Target, serine O-acetyltransferase from Phocaeicola vulgatus: MRCGKMGKVLPYLPPPIFSQTTLYIKMLSKNAGGGMVINHGHSVEINASCIGKNFHCFQNVTIGTTNSPIGPTIGDNVFVGAGAVIMGNIKIGNNVKIGANAIVTQDLPDNCTVVTKGSCIVRLSGEKVRIDL

Starting design, a 73-residue minibinder: EEPYEPIFIDADGDKLIITIPKDYPQTNRFEFDGFSISIEVENNDISVEITSDDDDKKMTAEIDGDTVTFTLQ

Co-folded model of the target and the binder:
């Protein structure tokens, strides 16, 4: 009956001179372990040397290289929260959880959870404060 | 109440199996094994383009609903 949904943005936009890429993945197929899940695959870029089984990430994730063409080697059962960055010729172990917006530039051992330091309030009602959230 | 569908990527022998929700426009690029692959979603349809600079390499694609299966020959 009623479709209830305002579907798509109207296509006013001129054809892009640059193709807009929702998801970009570069790696050897033999180095992808299968079971990879990408929720909301917007602004996801993955340039990894190896990804094990059951990798799971959200939108706005960057996995890539830094000073070398060799990207991260990522183990099995790794979760990467939205907005996280994993960069460099580094090794991420198995069963690792990387929290949203975390920046990982060093090796991580198996069975760990990484989070960022979080935000703090530094002004409240015009006064300088420091309240960790 | 429909769950949001993720993108699934599996590898099975000489096959790369990619399942893509067709609910919104997407341009998904992959560089695997010397192939450049573009999977575009528009108007609930999937289209696929594969290129390679090496004529000795071959990869085929089969689209079945939401799933694209790439086979390295």
């Amino acid at each position: 009956m009623r479709c209830g949904k305002m579907g798509k943005v109207l296509p006013y936009l001129p054809p892009p001179i640059f193709s807009q890429t929702t998801l970009y993945i570069k790696m050897l197929s033999k180095n992808a372990g299968g079971g990879m899940v990408i929720n909301h695959g917007h602004s996801v870029e993955i340039n990894a040397s190896c990804i094990g089984k059951n990798f799971h990430c959200f939108q706005n994730v960057t996995i890539g290289t830094t000073n070398s063409p060799i990207g991260p080697t990522i183990g099995d059962n790794v979760f990467v929260g939205a907005g996280a960055v994993i960069m460099g010729n580094i090794k991420i172990g198995n069963n690792v959880k990387i929290g949203a917006n975390a920046i990982v530039t060093q090796d991580l051992p198996d069975n760990c959870t990484v989070v960022t330091k979080g935000s703090c309030i530094v002004r409240l009602s015009g006064e300088k404060v420091r309240i960790d959230l | 109440e429909e769950p949001y569908e993720p993108i699934f990527i599996d590898a099975d022998g000489d096959k790369l199996i990619i399942t893509i929700p067709k609910d919104y426009p997407q341009t998904n690029r992959f560089e695997f094994d010397g192939f450049s692959i573009s999977i575009e979603v528009e108007n609930n349809d999937i289209s696929v383009e594969i290129t390679s600079d090496d004529d000795d390499k071959k990869m085929t694609a089969e689209i079945d609903g939401d799933t694209v299966t790439f086979t390295l020959q």

The site is built around two target strands, L23 to K26 and M36 to I38, and the binder pairs a strand with each through backbone hydrogen bonds. Binder I7 and I9, in strand 1, bond to target I38 and M36. Binder T27, R29 and E31, in strand 3, bond along the target from T22 to M27. The structures described here, and every gain, loss or tie, are computational estimates rather than measurements. Each mutant is made from the best design so far, the current lead, and compared with it.

## F to L at position 30

Binder F30, in strand 3, rests against target L23 and I25. With leucine in its place, predicted binding is essentially unchanged, and the starting design remains the current lead. L30 keeps the contact with target I25 but not L23, which suggests that a smaller hydrophobic side chain is enough here.

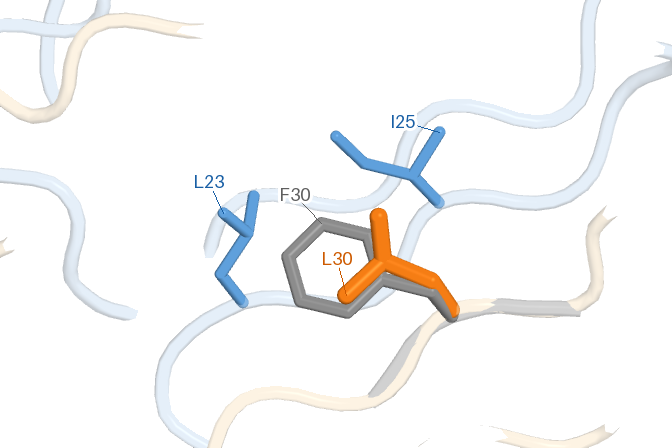
F to L at position 30 beside target L23 and I25, with the old side chain gray, the new one orange and target residues blue. Here and below, any dashes link polar atoms that lie close in one sampled model; only those that persist from model to model count as bonds in the text.

## F to M at position 32

Binder F32, at the end of strand 3, touches target M27 and S29. Changing it to methionine is predicted to stabilize the complex, and this mutant becomes the current lead. M32 contacts only target M27, and binder E31 loses its hydrogen bond to target Y24. A flexible hydrophobic chain may fit beside M27 more easily than a rigid ring, though the contacts alone do not explain the gain.

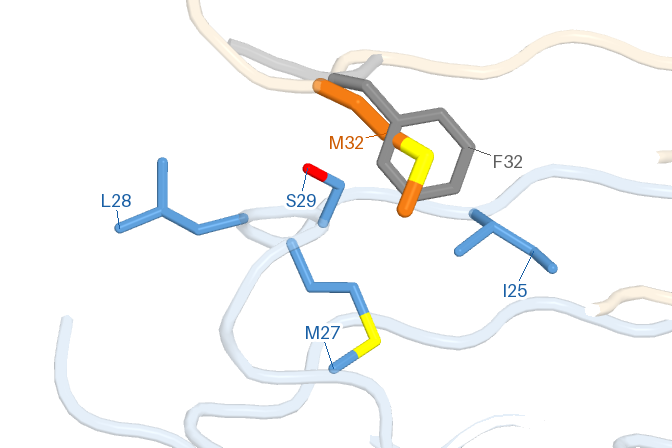
F to M at position 32, with target I25, M27, L28 and S29.

## I to R at position 7, Q to N at position 26

Binder I7 lies against target L23 and shares a backbone hydrogen bond with I38, while binder Q26 touches target T22. The double mutant underperforms in silico and is dropped. R7 keeps both interactions and also reaches target T21 and G41. N26 contacts target T21 instead of T22, and binder Y24 leaves target H42. Placing a charge against a leucine may be costly, but either mutation could be responsible.

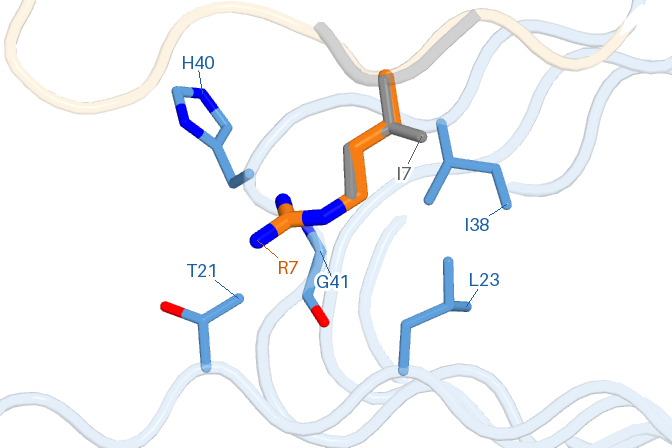
I to R at position 7, with target T21, L23, I38, H40 and G41.

## D to T at position 33

Binder D33, in the loop after strand 3, sits against target S29 and hydrogen bonds to both its backbone and its side chain. With threonine, computed binding goes down sharply, so aspartate stays. The model finds no reliable placement for this mutant. A single hydroxyl on a branched side chain probably cannot replace the two accepting oxygens of the carboxylate.

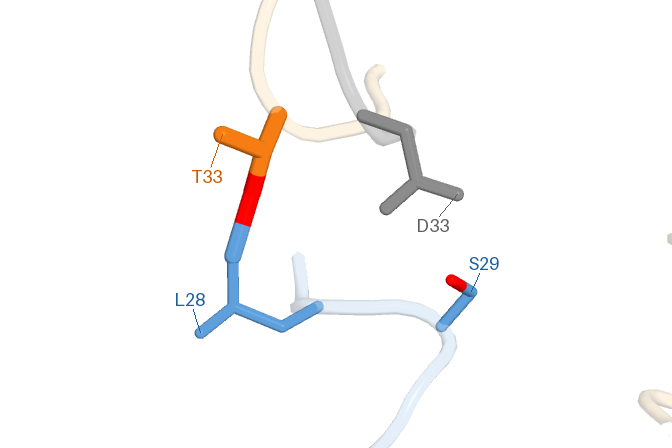
D to T at position 33, near target L28 and S29.

## F to W at position 30

This mutation enlarges the binder ring that meets target L23 and I25. The mutant is much less likely to bind, by the model, and is not kept. W30 touches only I25. Binder I7 also loses target L23, binder Y24 loses target H42, and binder R29 loses a hydrogen bond to target T21. Leucine gives up the L23 contact without penalty, so the likelier cause is the bulky indole disturbing its neighbors.

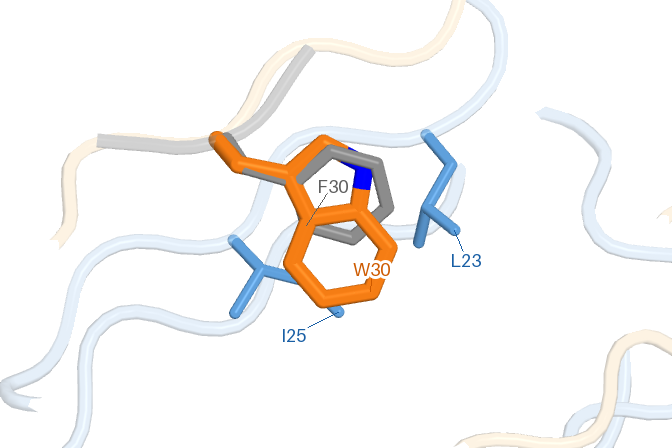
F to W at position 30, beside target L23 and I25.

## E to A at position 1, M to S at position 32

Binder E1, at the N-terminus, has no lasting contact with the target, while M32 leans on target M27. Predicted binding is reduced, and neither mutation is carried forward. A1 likewise makes no lasting contact. S32 trades the M27 contact for a hydrogen bond to the target S29 backbone, and binder D33 no longer nestles against S29, although binder E31 regains its bond to target Y24. Lost hydrophobic contact is a plausible cause, but the two mutations are not tested separately.

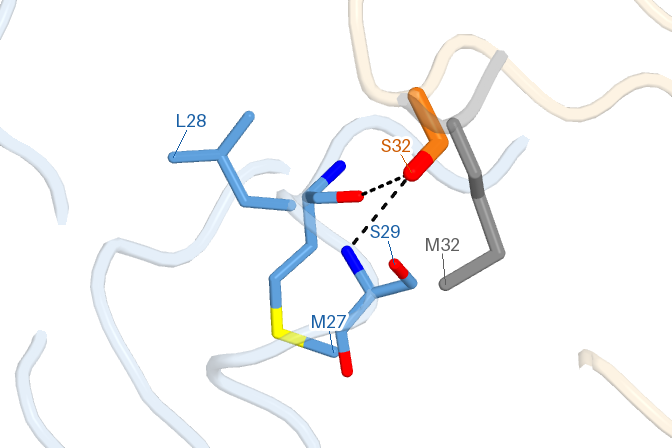
M to S at position 32, with target M27, L28 and S29.

## D to G at position 33

Glycine takes the place of the binder aspartate that hydrogen bonds to target S29. This is predicted to destabilize the complex strongly, and the current lead stands. G33 only grazes target K30, and the return of the bond between binder E31 and target Y24 does not compensate. The loop probably loses an anchor and becomes more flexible as well.

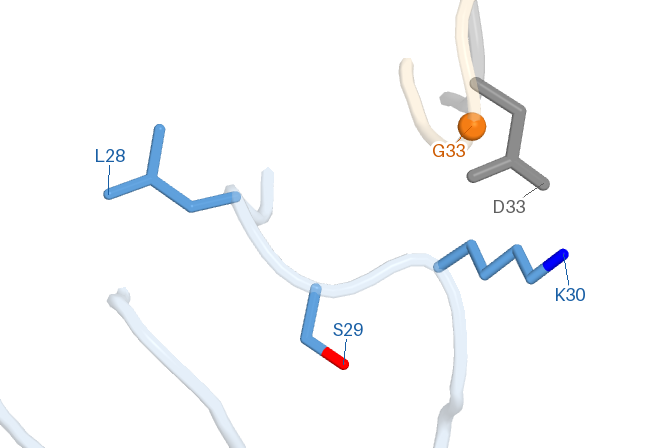
D to G at position 33, with target L28, S29 and K30.

## R to P at position 29

Binder R29, midway along strand 3, hydrogen bonds to target T21 and pairs its backbone with L23 and I25. The proline mutant underperforms badly in silico and is discarded. No bound arrangement is predicted with confidence. Proline lacks a backbone NH and restricts the chain's shape, so it likely breaks the strand pairing.

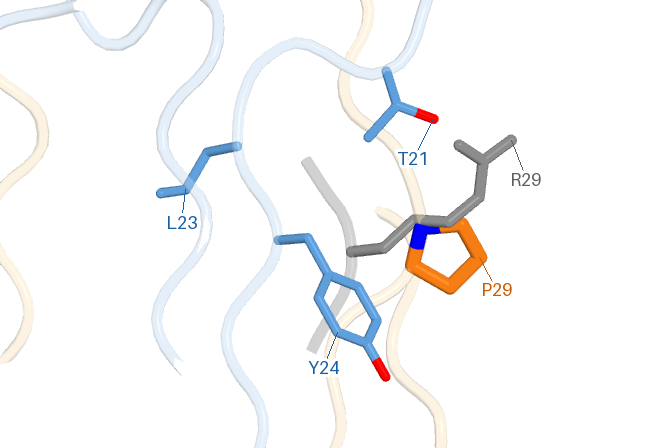
R to P at position 29, overlaid on the earlier design's pose, with target T21, L23 and Y24.

## I to K at position 9

Binder I9, in strand 1, meets target M36 through both side-chain contact and a backbone hydrogen bond. With lysine, predicted binding is greatly reduced, so isoleucine is retained. The model cannot settle on a docked position. A branched hydrophobic residue suits both a strand and a methionine neighbor, whereas lysine would presumably bring a charge into a nonpolar patch.

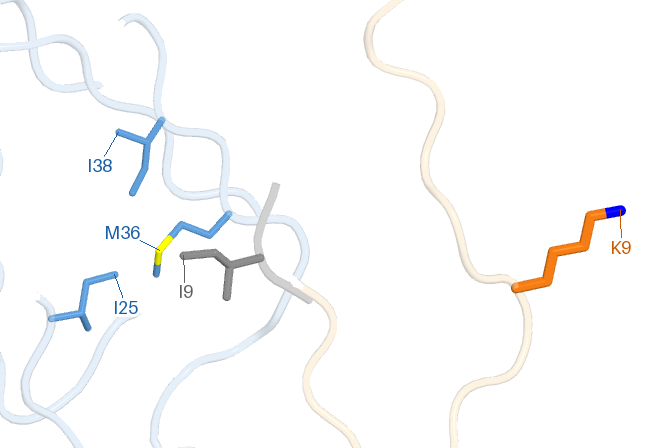
I to K at position 9, overlaid on the earlier design's pose, with target I25, M36 and I38.

## Y to F at position 4, P to F at position 6

In the binder's opening loop, Y4 touches target H40 and H42, and P6 touches target V37 and N39. With phenylalanine at both, computed binding stays about level, and the current lead is kept. F4 has no persistent contact, F6 keeps proline's partners, and binder F8 picks up target G35. The loop may be tolerant, or a loss at one position may offset a gain at the other.

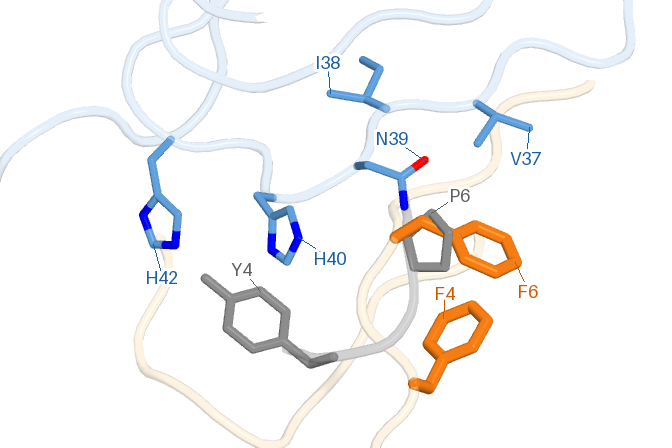
Y to F at position 4 and P to F at position 6, with target V37, I38, N39, H40 and H42.

## D to E at position 33

Binder D33 hydrogen bonds to the backbone and side chain of target S29, and glutamate offers the same charge one carbon farther out. Computed binding falls steeply, and the mutation is rejected. E33 still touches S29 but bonds to the target K30 backbone instead. The binder shifts, with its R29 losing the bond to target T21 and its E31 gaining one to target Y24. Reach appears to matter here, since charge alone is not enough.

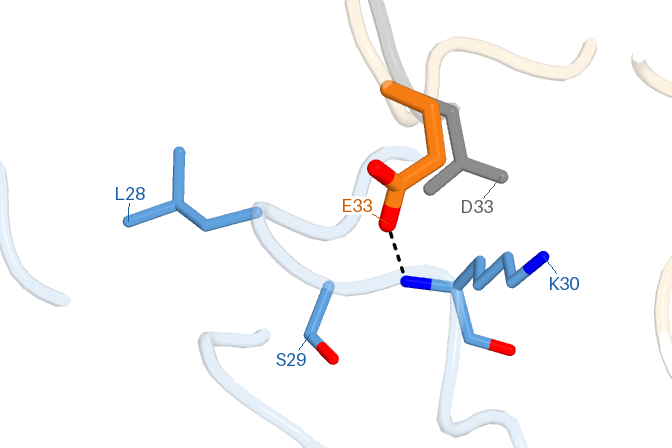
D to E at position 33, with the old binder overlaid on the new pose beside target L28, S29 and K30.

## E to S at position 1

The binder's terminal glutamate has no stable partner on the target. With serine there, predicted binding is improved, and this mutant takes over as the current lead. S1 has no stable partner either, so the contacts do not account for the result.

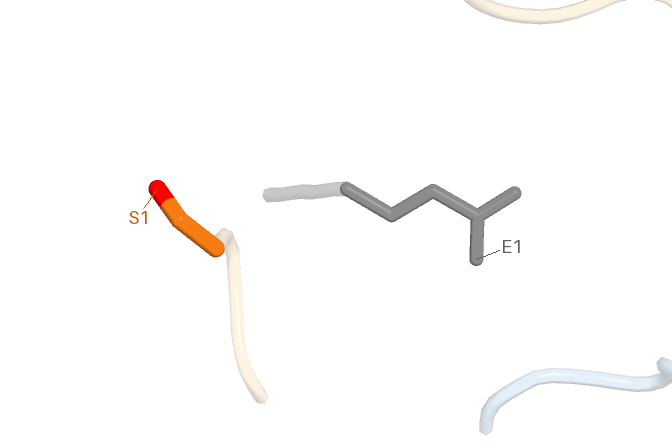
E to S at position 1, with the old binder overlaid on the new pose and no target residue close enough to draw.

## T to H at position 27, E to D at position 40

Binder T27 hydrogen bonds through its backbone to target T22, while E40, in strand 4, makes no lasting target contact. The pair outperforms the current lead in silico, and both mutations are carried forward. H27 keeps the backbone bonds and adds contact with target Q20. Binder N28 gains a hydrogen bond to target T22 as binder Q26 loosens from it. The imidazole's added contact is a plausible source of the gain, but D40 may contribute.

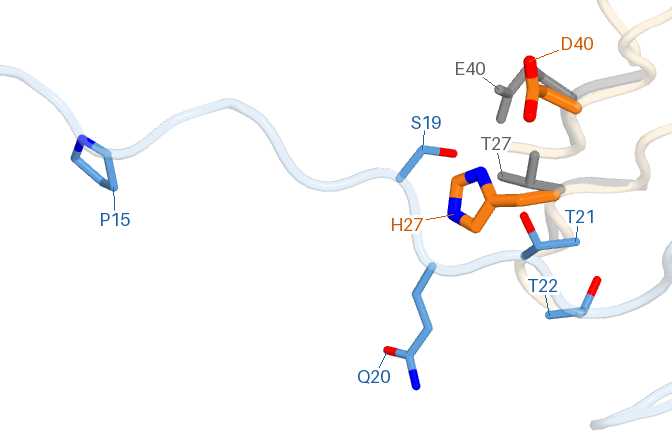
T to H at position 27 and E to D at position 40, with target P15, S19, Q20, T21 and T22.

## Q to R at position 26, R to E at position 29

Binder Q26 now only brushes target T22, and R29 touches target T21 while pairing with L23 and I25. Together the mutations make binding far less likely, by the model, and both are dropped. R26 skims target S19, T22 and G41. E29 keeps the pairing and the T21 contact and adds target Y24, so lost contacts do not explain the drop. The charge reversal at 29 or the longer, charged residue at 26 could be responsible.

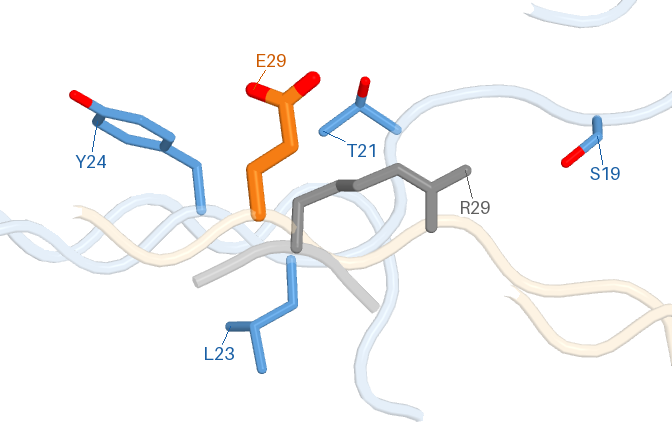
R to E at position 29, with target S19, T21, L23 and Y24.

## Q to Y at position 26

Here binder Q26, with its light touch on target T22, is changed alone. Tyrosine is predicted to destabilize the complex markedly, so glutamine stays. Y26 lies against target H42, and binder N28 loses its hydrogen bond to target T22. The large ring may gain its contact at the cost of unsettling the start of strand 3.

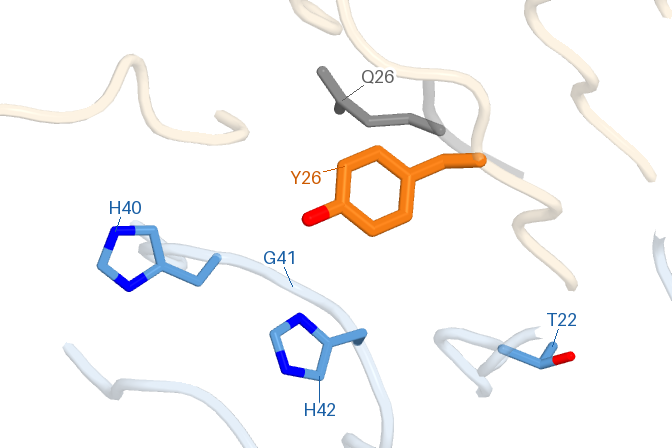
Q to Y at position 26, with target T22, H40, G41 and H42.

## Y to E at position 24, H to T at position 27

Binder Y24, in a loop, rests on target H42, and binder H27 touches target Q20 and bonds to T22. Computed binding goes down for the double mutant, which is set aside. E24 hardly reaches H42, and T27 keeps only its backbone pairing with T22. Binder N28 switches its hydrogen bond from target T22 to the L23 backbone. Losing either ring's contact could explain the decline.

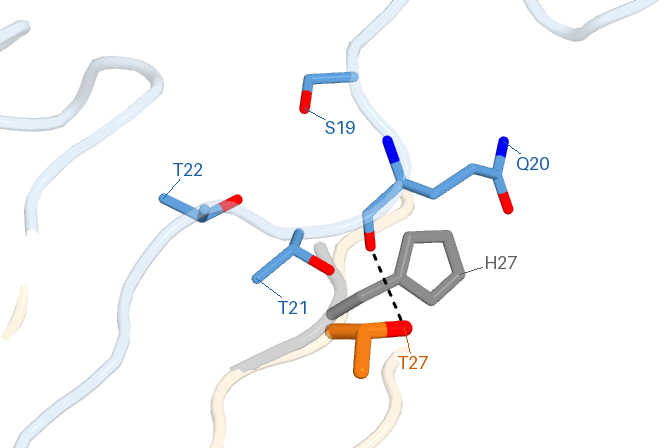
H to T at position 27, with target S19, Q20, T21 and T22.

## D to Y at position 33

An aromatic side chain replaces binder D33, the hydrogen-bonding partner of target S29. Predicted binding is severely reduced, and the current lead is retained. The model gives no dependable structure for the complex. Tyrosine is probably too large for this spot and unable to reproduce the carboxylate's bonds.

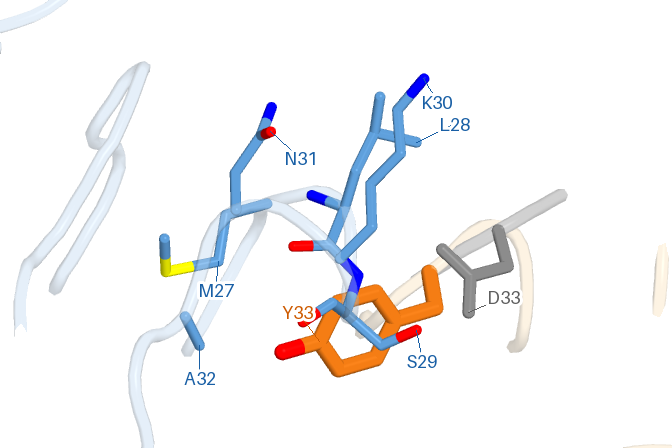
D to Y at position 33, overlaid on the earlier design's pose, with target M27 through A32.

## The resulting design

The best design overall: SEPYEPIFIDADGDKLIITIPKDYPQHNRFEMDGFSISIDVENNDISVEITSDDDDKKMTAEIDGDTVTFTLQ

It carries E to S at position 1, T to H at position 27, F to M at position 32 and E to D at position 40. Its predicted binding is much improved over the start, and its interface is modelled with confidence.

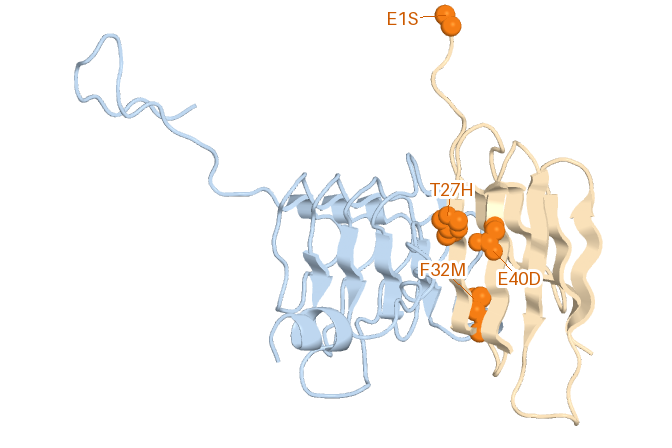
The whole final complex, with the target pale blue, the binder pale orange and side chains that differ from the start as orange spheres.

## What this target wants

The predictions favor a binder that pairs with both target strands, through the backbone at positions 7 and 9 and at 27, 29 and 31. The clearest side-chain preference is aspartate at binder position 33, bonded to target S29. Threonine, glycine, glutamate and tyrosine there all lower computed binding sharply.

Moderately sized hydrophobic residues are favored along the binder's strands: isoleucine at 9 against target M36, phenylalanine or leucine at 30 against target I25, and methionine at 32 against target M27. Serine is preferred to glutamate at position 1, for no evident structural reason. Support for binder I7, Y24 and H27 is less certain because it comes from double mutants.

The predictions argue against proline at binder position 29, lysine at 9, tryptophan at 30 and tyrosine at 26. More generally, they suggest avoiding broken strand pairing, charge on nonpolar patches and bulk that displaces neighboring contacts.